# Side-chain replacements in a minibinder against a Streptomyces winged helix-turn-helix regulator

An arginine projects from a helix of the target, a winged helix-turn-helix transcriptional regulator from Streptomyces, and meets both the backbone and an acidic side chain of an 82-residue minibinder. Along the same target helix lie a methionine, leucines and further arginines.

Target sequence: MSSKGSAPAAGHAPGSGSAVPSGRDDITQAMARVRAVLDLSESGRLEGARKELFEYVAGQLARFERSSDNPIVAVVDHIGNYWRNWLLVIVRTGPYRPSTIQRLLAALDPSHPISQRMLTLSLRLLERDGIIAREVFDDGRRHVEYSLTPLGRELSDGFMALLDCIDRSAGEVAESRAKFDAAQASLSGGRTSANVP

Starting binder: GLREAEREVDRLSERFDEDTFDVLIPLAMAVYDRTDPDSDEAAELLRAQAPEVAREAGVDVDEALELLRALVAYFQSERDSS

Backbone model:
Amino acid sequence: MSSKGSAPAAGHAPGSGSAVPSGRDDITQAMARVRAVLDLSESGRLEGARKELFEYVAGQLARFERSSDNPIVAVVDHIGNYWRNWLLVIVRTGPYRPSTIQRLLAALDPSHPISQRMLTLSLRLLERDGIIAREVFDDGRRHVEYSLTPLGRELSDGFMALLDCIDRSAGEVAESRAKFDAAQASLSGGRTSANVP
Amino acid sequence: GLREAEREVDRLSERFDEDTFDVLIPLAMAVYDRTDPDSDEAAELLRAQAPEVAREAGVDVDEALELLRALVAYFQSERDSS
Repeated sequence: MSSKGSAPAAGHAPGSGSAVPSGRDDITQAMARVRAVLDLSESGRLEGARKELFEYVAGQLARFERSSDNPIVAVVDHIGNYWRNWLLVIVRTGPYRPSTIQRLLAALDPSHPISQRMLTLSLRLLERDGIIAREVFDDGRRHVEYSLTPLGRELSDGFMALLDCIDRSAGEVAESRAKFDAAQASLSGGRTSANVP
Repeated sequence: GLREAEREVDRLSERFDEDTFDVLIPLAMAVYDRTDPDSDEAAELLRAQAPEVAREAGVDVDEALELLRALVAYFQSERDSS
């Protein structure tokens, strides 16, 4: 049945003794719901590139569980975490000791210092997913150094490309926000004036 | 939420040296991945591992167990916030 599917991403679904629905049936049902929506809204057919896109999204959403064994969730968590996403960039120039990394982060952003404990935890989370490599030197006083793995460099390159896109888009985002806020203030001003006690 | 879980790990870990904290992380990861964090199985696994860590750290077994639970809670909280 699921010999290969005996948890390829982390080996299991802990505590799933209850009847948690399978992701495969969820995809089929999601696609049926999408088709019904498009039909009812007269938005066109669910076919070709559109169908492939919705199948991809449905597949990703079916795989987004709160389980840590989903590799897509794990990588998204790293990119979304303030300290771990910057570790993807900083450790490119390693190897570094944790104390050096802590000081580099503090120099770059003194207003949000990471504690030693949270840095250790963040580094071990990245190590677990094969993004950084941890090397232990035992010379009477234990030393640890971290460096970026080939997988980590691939992910770091992707993240830096995203940062480039965001940087290029910042002006348009700010303009859009200003237009939206001005429009909402105009609408609220009319209604607020009428309803102010 | 996640920031409260971070502060709790920071607070509880003050009693431990860095080497002990470093060892606790993979232990908590294994429990979080292999069990339901709220299950009797998770509690048993954490309880089985806490005594050796407590001995090495020179802390009470209950303190080691509290930190292990806080780490598991941190992993859960991060999942919930992403």

That arginine is the target's Arg117. It hydrogen-bonds to the backbone of binder Ser13 and Phe16 and forms a salt bridge with binder Glu18. The binder's helix 1 lies against target Met118, helix 2 runs along target Thr120, Leu121 and Arg124, and helix 4 reaches target Leu125, Asn81 and Arg84.

Every structure and effect here is computed and has no experimental confirmation. Each trial is compared with the template, the best design up to that point.

## Trial 1: Met29Lys

Provided Met29Lys is present, the binder's hold on the target is predicted to tighten. In helix 2, Met29 rests against target Arg124, Leu125 and Arg128. Lysine keeps the latter two contacts, plausibly through its long hydrocarbon stem, while binder Ile25 gains contact with target Leu125. Binder Glu18 loses its salt bridge, however, so the contacts do not fully explain the gain. Lys29 joins the template.

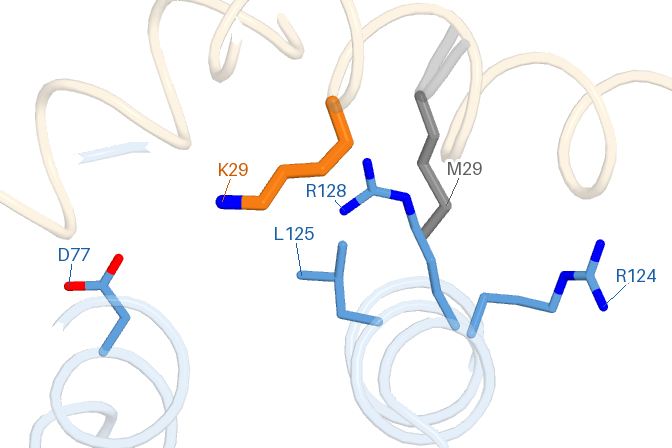
Met29Lys, with the old side chain gray, the new one orange, and target Asp77, Arg124, Leu125 and Arg128 blue. Here and below, any dashes link polar atoms that lie close in one sampled model; a bond that most other predictions lack is treated as absent in the text.

## Trial 2: Asp10Glu and Phe21Tyr

Asp10Glu with Phe21Tyr favors predicted binding. In helix 1, position 10 trades a hydrogen bond to target Ser115 for simple contact. In helix 2, Tyr21 keeps an aromatic ring against target Thr120, reaches Leu121 and hydrogen-bonds to the backbone of Arg117. Binder Ser13 and Glu18 also regain their bonds to that arginine. Better anchoring there may explain the gain, though neither replacement is tested alone. Both are carried forward.

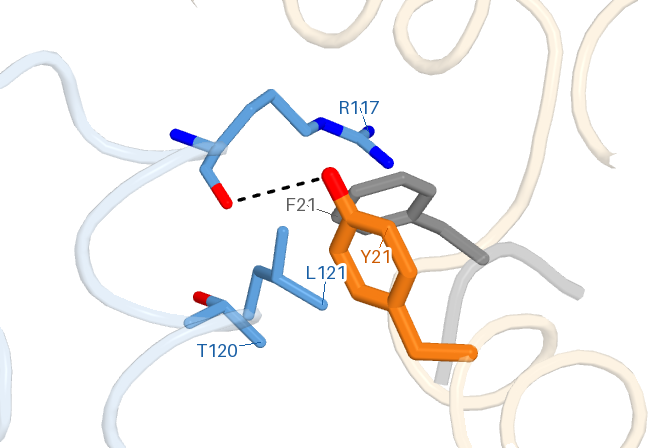
Phe21Tyr with target Arg117, Thr120 and Leu121.

## Trial 3: Glu14His and Ala57His

In the variant with Glu14His and Ala57His, modelled recognition of the target is about the same. Glu14, in helix 1, only grazes target Arg117, whereas histidine settles against it. Position 57, in helix 3, makes no lasting contact as either residue. The closer fit brings no evident net benefit, and the template stays.

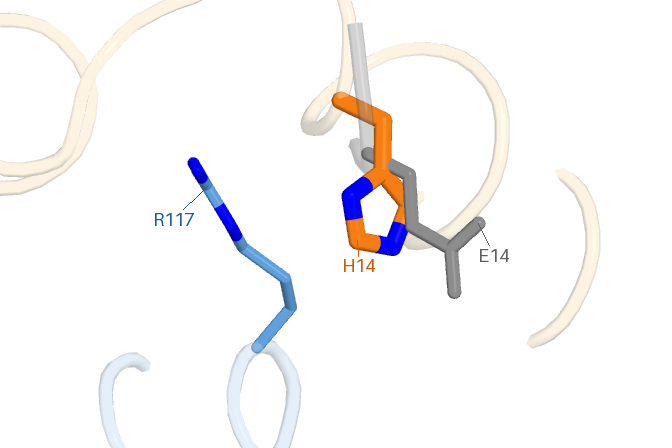
Glu14His beside target Arg117.

## Trial 4: Phe16Asp and Glu78Gln

With Phe16Asp and Glu78Gln introduced, predicted affinity falls sharply. In the template, the loop residue Phe16 offers its backbone to target Arg117, while Glu78 in helix 4 hydrogen-bonds to target Asn81 and pairs with Arg84. The variant cannot be placed reliably on the target, so its contacts are unknown. A disturbed loop, the lost charge at position 78, or both could be responsible. Neither replacement is kept.

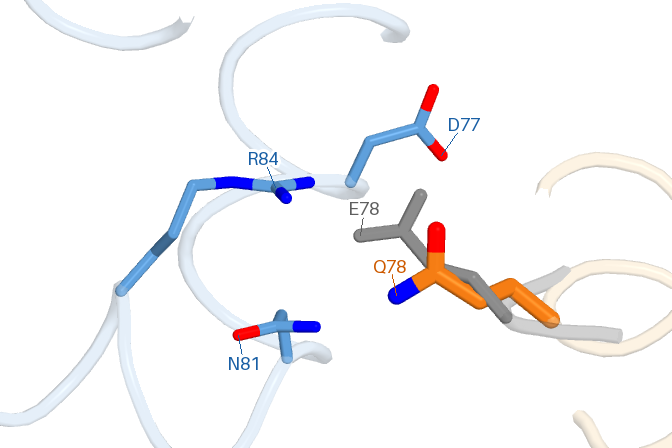
Glu78Gln, laid onto the template's pose, with target Asp77, Asn81 and Arg84.

## Trial 5: Glu10Ala and Asp19Gln

When Glu10Ala and Asp19Gln are present, the binder's hold is expected to loosen. The short alanine scarcely reaches target Ser115. Asp19, early in helix 2, forms salt bridges with target Arg124 and Arg134, and neutral glutamine finds no regular partner. Losing an acid beside this basic patch is a plausible cost, although the two effects cannot be separated. The template stays.

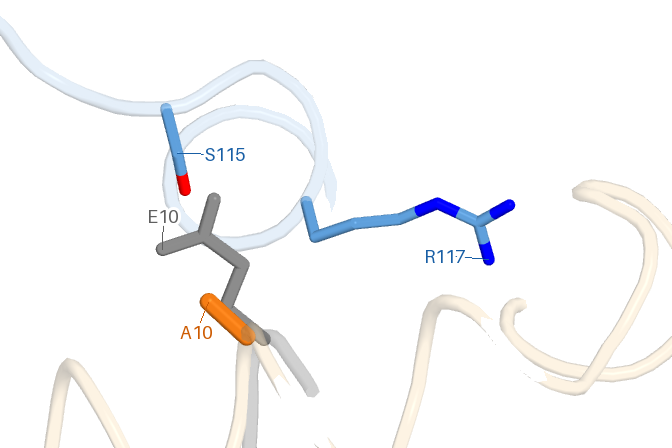
Glu10Ala with target Ser115 and Arg117.

## Trial 6: Arg34Lys

Arg34Lys has a neutral influence on predicted binding. Neither side chain engages the target consistently from this helix 2 position, and the positive charge is conserved. The template keeps arginine.

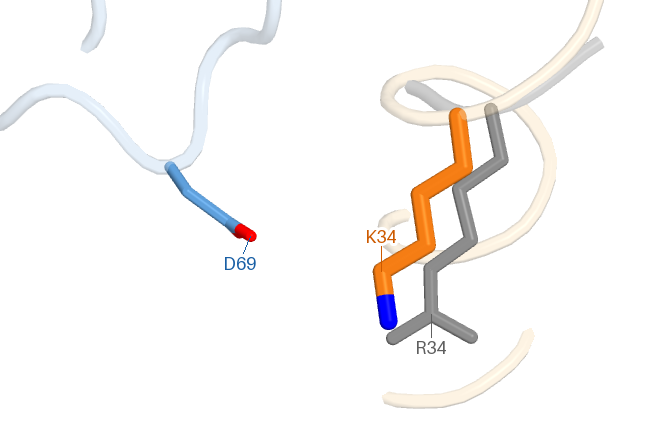
Arg34Lys with target Asp69.

## Trial 7: Glu6Tyr, Ile25Asp and Asp33Gln

In the variant with Glu6Tyr, Ile25Asp and Asp33Gln, computed recognition is far poorer, and no dependable pose emerges. In the template, Glu6 lies against target Met118, Ile25 against target Leu121 and Leu125, and Asp33 hydrogen-bonds to target Ser68. Ile25Asp is the chemical suspect, because burying a carboxylate against leucines strips away its water without supplying a partner. The other replacements may contribute, and all three are dropped.

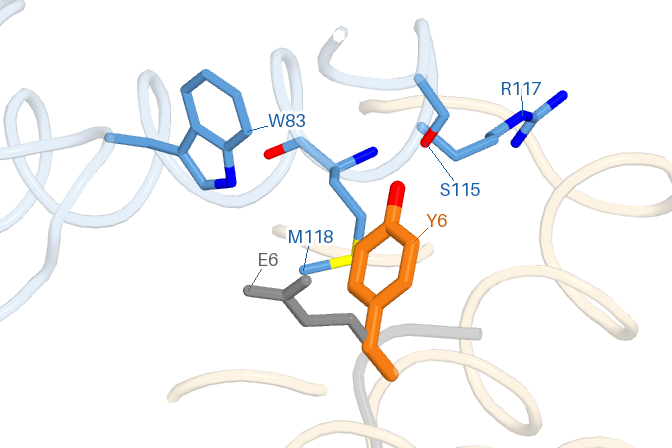
Glu6Tyr, laid onto the template's pose, with target Trp83, Ser115, Arg117 and Met118.

## Trial 8: Glu14His

With Glu14His introduced alone, predicted affinity holds steady. Histidine again lies against target Arg117, which glutamate hardly reaches. As in trial 3, an added contact need not improve an interface. The template is unchanged.

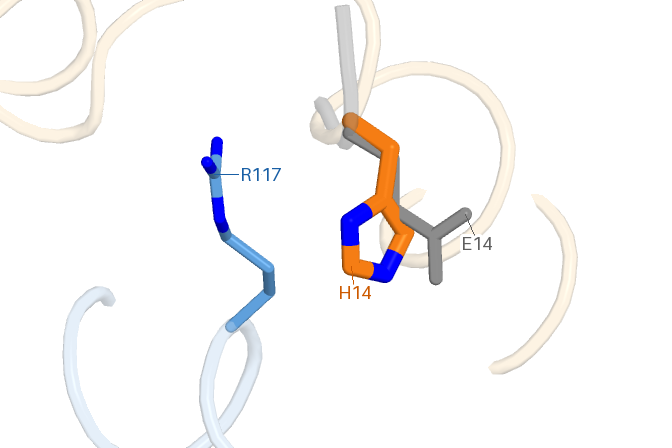
Glu14His next to target Arg117.

## Trial 9: Arg34Lys and Ser77Ala

When Arg34Lys and Ser77Ala are present, the modelled hold stays about the same. This time Lys34 forms a salt bridge with target Asp69, while binder position 77, in helix 4, remains out of regular contact. Ion pairs exposed to water often contribute little, which may apply here. Neither replacement is adopted.

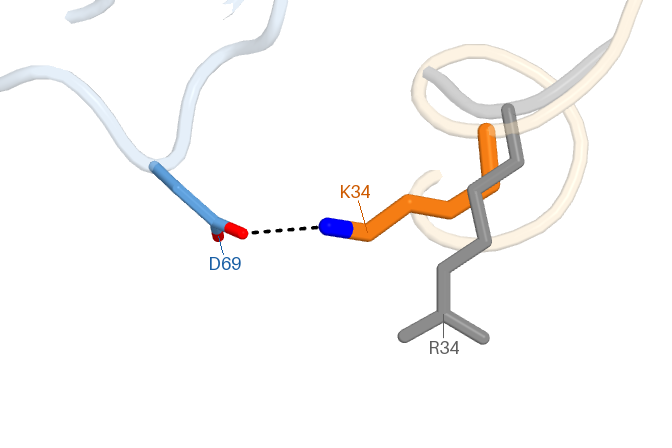
Arg34Lys near target Asp69.

## Trial 10: Arg79Leu

Arg79Leu, in helix 4 of the binder, disfavors predicted binding. Arg79 forms a salt bridge with target Asp77, whereas the shorter, uncharged leucine makes no persistent contact. A new hydrogen bond from binder Glu6 to target Trp83 apparently does not compensate. This acidic spot on a largely basic site seems to prefer a positive partner, and Arg79 stays.

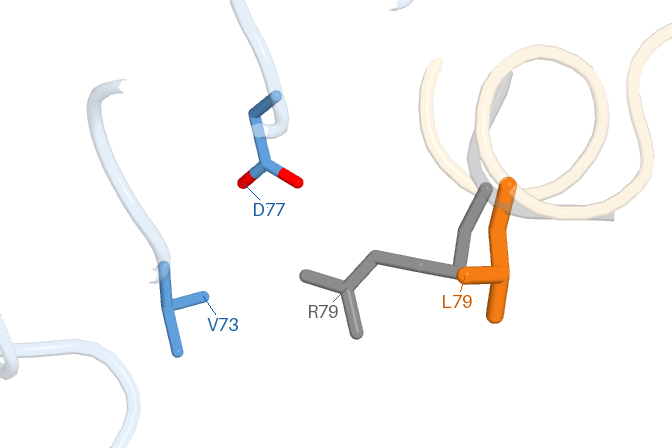
Arg79Leu with target Val73 and Asp77.

## Trial 11: Glu14Trp, Leu71Phe and Glu78Gln

In the variant with Glu14Trp, Leu71Phe and Glu78Gln, predicted recognition is poorer. Trp14 leans on target Arg117, and Phe71 in helix 4 meets target Leu121 as leucine does. Gln78 exchanges the salt bridge with target Arg84 for a hydrogen bond and loses target Asn81. Both variants containing Gln78 fare worse, suggesting that the charge matters, but neither isolates it. The template stays.

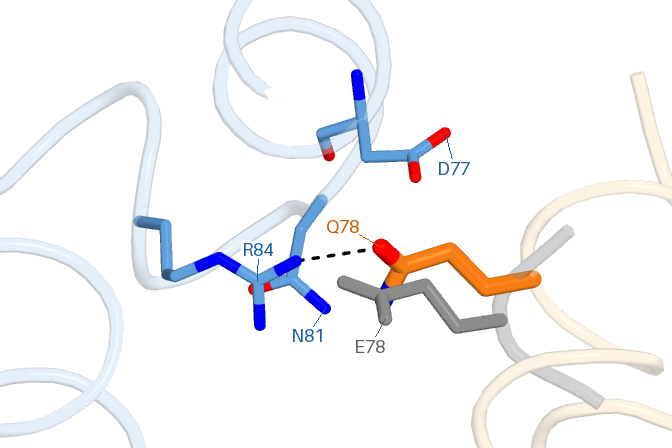
Glu78Gln with target Asp77, Asn81 and Arg84.

## Trial 12: Val9Tyr, Glu10Ser and Asp19Ser

With Val9Tyr, Glu10Ser and Asp19Ser introduced, computed affinity falls. Val9 in helix 1 touches target Met118, but the bulkier tyrosine meets Leu121 instead. Ser10 hydrogen-bonds to target Ser115. Ser19 gives up the salt bridges to target Arg124 and Arg134, and binder Glu18 takes them over, abandoning target Arg117. As in trial 5, removing Asp19 may be part of the cost. None is kept.

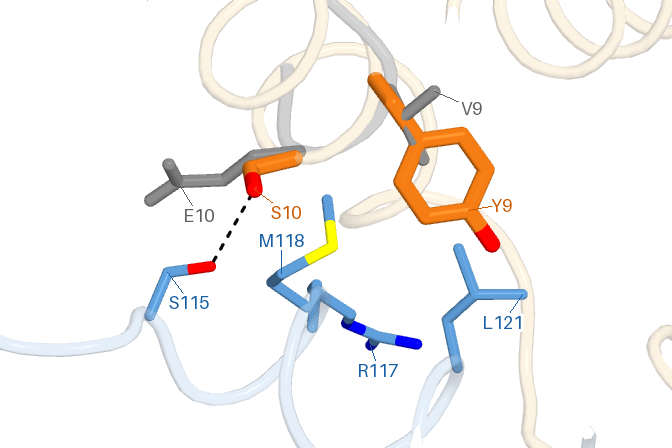
Glu10Ser and Val9Tyr with target Ser115, Arg117, Met118 and Leu121.

## Trial 13: Asp22Phe

Provided Asp22Phe is present, the binder's grip is predicted to stay much as it is. Asp22, in helix 2, pairs with target Arg124 and Arg134 but also sits near the negative charge of target Glu127. Phenylalanine lies against both arginines, with a backbone hydrogen bond to Arg124. New packing and relief from repulsion may balance the lost salt bridges. The replacement is not adopted.

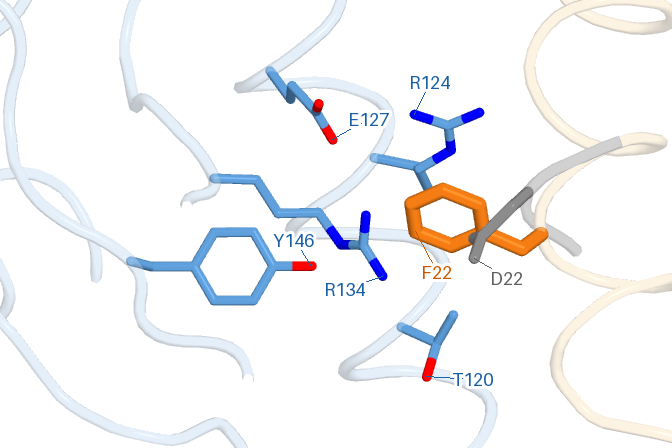
Asp22Phe, with the old binder laid onto the new pose, among target Thr120, Arg124, Glu127, Arg134 and Tyr146.

## Trial 14: Glu18Asp

Glu18Asp, early in helix 2, strongly disfavors predicted binding. Glutamate hydrogen-bonds to target Gln116 and Thr120 and lies along Arg117 while pairing with its charge. Aspartate retains the salt bridge and the Thr120 contacts, but loses the bond to Gln116 and the packing against Arg117. The two acids differ by one methylene, so reach appears critical even with charge conserved. Glu18 stays.

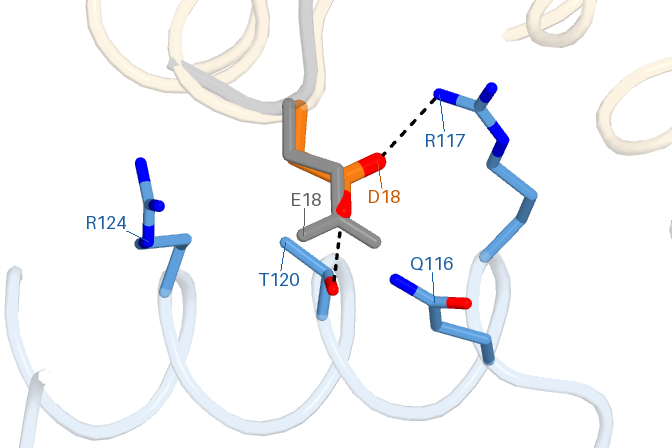
Glu18Asp with target Gln116, Arg117, Thr120 and Arg124.

## Trial 15: Phe16Asp, Tyr74Met and Arg79Trp

In the variant with Phe16Asp, Tyr74Met and Arg79Trp, modelled recognition is much poorer, and the pose is too uncertain to read. In the template, Tyr74 of helix 4 covers target Met118 and Leu121 and hydrogen-bonds to target Asn81. Methionine lacks its ring and hydroxyl, tryptophan cannot reproduce the salt bridge from Arg79 to target Asp77, and the loop again loses Phe16. Any of these could contribute, and the template stays.

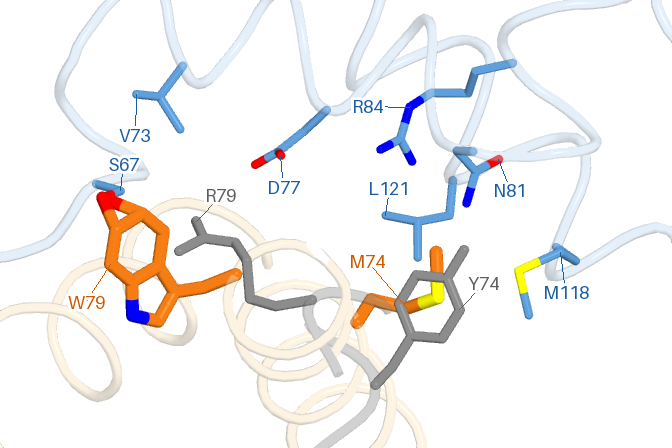
Tyr74Met and Arg79Trp with target residues including Asp77, Asn81, Met118 and Leu121.

## Trial 16: Arg7Ala, Glu14His and Asp22Gly

With Arg7Ala, Glu14His and Asp22Gly introduced, predicted affinity rises. Position 7, in helix 1, has no stable target partner before or after. His14 rests on target Arg117, a change that is neutral alone. Gly22 gives up the aspartate's salt bridges, avoids its repulsion with target Glu127 and makes a backbone hydrogen bond to target Arg124.

Phe22 does likewise without a gain, so any benefit from glycine may involve its small size letting the helices settle together. Consistent with this, binder Tyr21 gains packing against target Arg117, and binder Ile25 against target Thr120. The credit belongs to the combination, and all three enter the template.

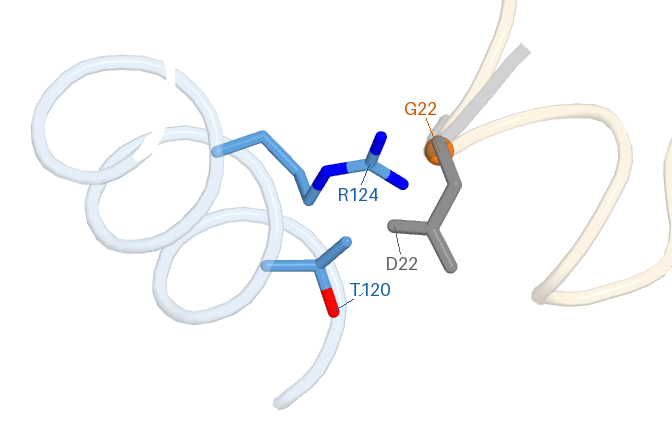
Asp22Gly, with the old binder laid onto the new pose, beside target Thr120 and Arg124.

## Trial 17: Phe16Gln

Provided Phe16Gln is present, the binder's hold is predicted to loosen greatly. The pose shifts, and target Arg117 loses its backbone bond to position 16, its contact with binder His14 and its salt bridge with binder Glu18. Since glutamine offers the same backbone atoms, the phenylalanine ring probably acts indirectly by shaping the loop. That also fits both variants containing Asp16. Phe16 stays.

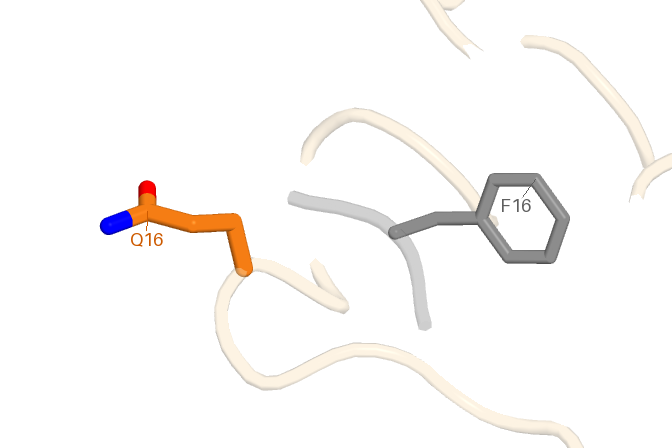
Phe16Gln, with the old binder laid onto the new pose and no target residue near enough to draw.

## What this target wants from a binder

The best design comes from trial 16 and is predicted to bind far better than the start. It carries Arg7Ala, Asp10Glu, Glu14His, Phe21Tyr, Asp22Gly and Met29Lys.

Final binder: GLREAEAEVERLSHRFDEDTYGVLIPLAKAVYDRTDPDSDEAAELLRAQAPEVAREAGVDVDEALELLRALVAYFQSERDSS

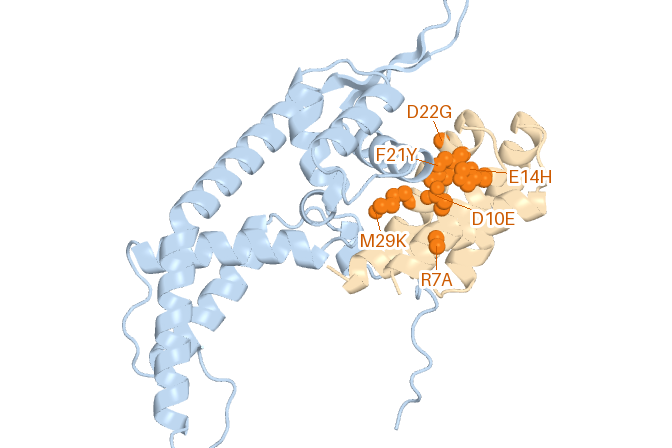
The final complex, with the target pale blue, the binder pale orange and side chains that differ from the start as orange spheres.

The predictions chiefly favor a well-shaped cradle for target Arg117: phenylalanine at binder position 16, the full reach of glutamate at 18 and, less certainly, tyrosine at 21. They also favor arginine at 79, opposite target Asp77, and lysine over methionine at 29.

Evidence from combined replacements supports acids at binder positions 19 and 78, facing target arginines, and hydrophobic Ile25 and aromatic Tyr74 over the target's Met118, Leu121 and Leu125 patch. Binder position 22 needs no charge, and positions 14 and 34 accept histidine and lysine respectively with little effect.

The computed results argue against shortening the binder's Glu18, making Phe16 polar or making Arg79 hydrophobic, and probably against placing an acid on the target's leucines.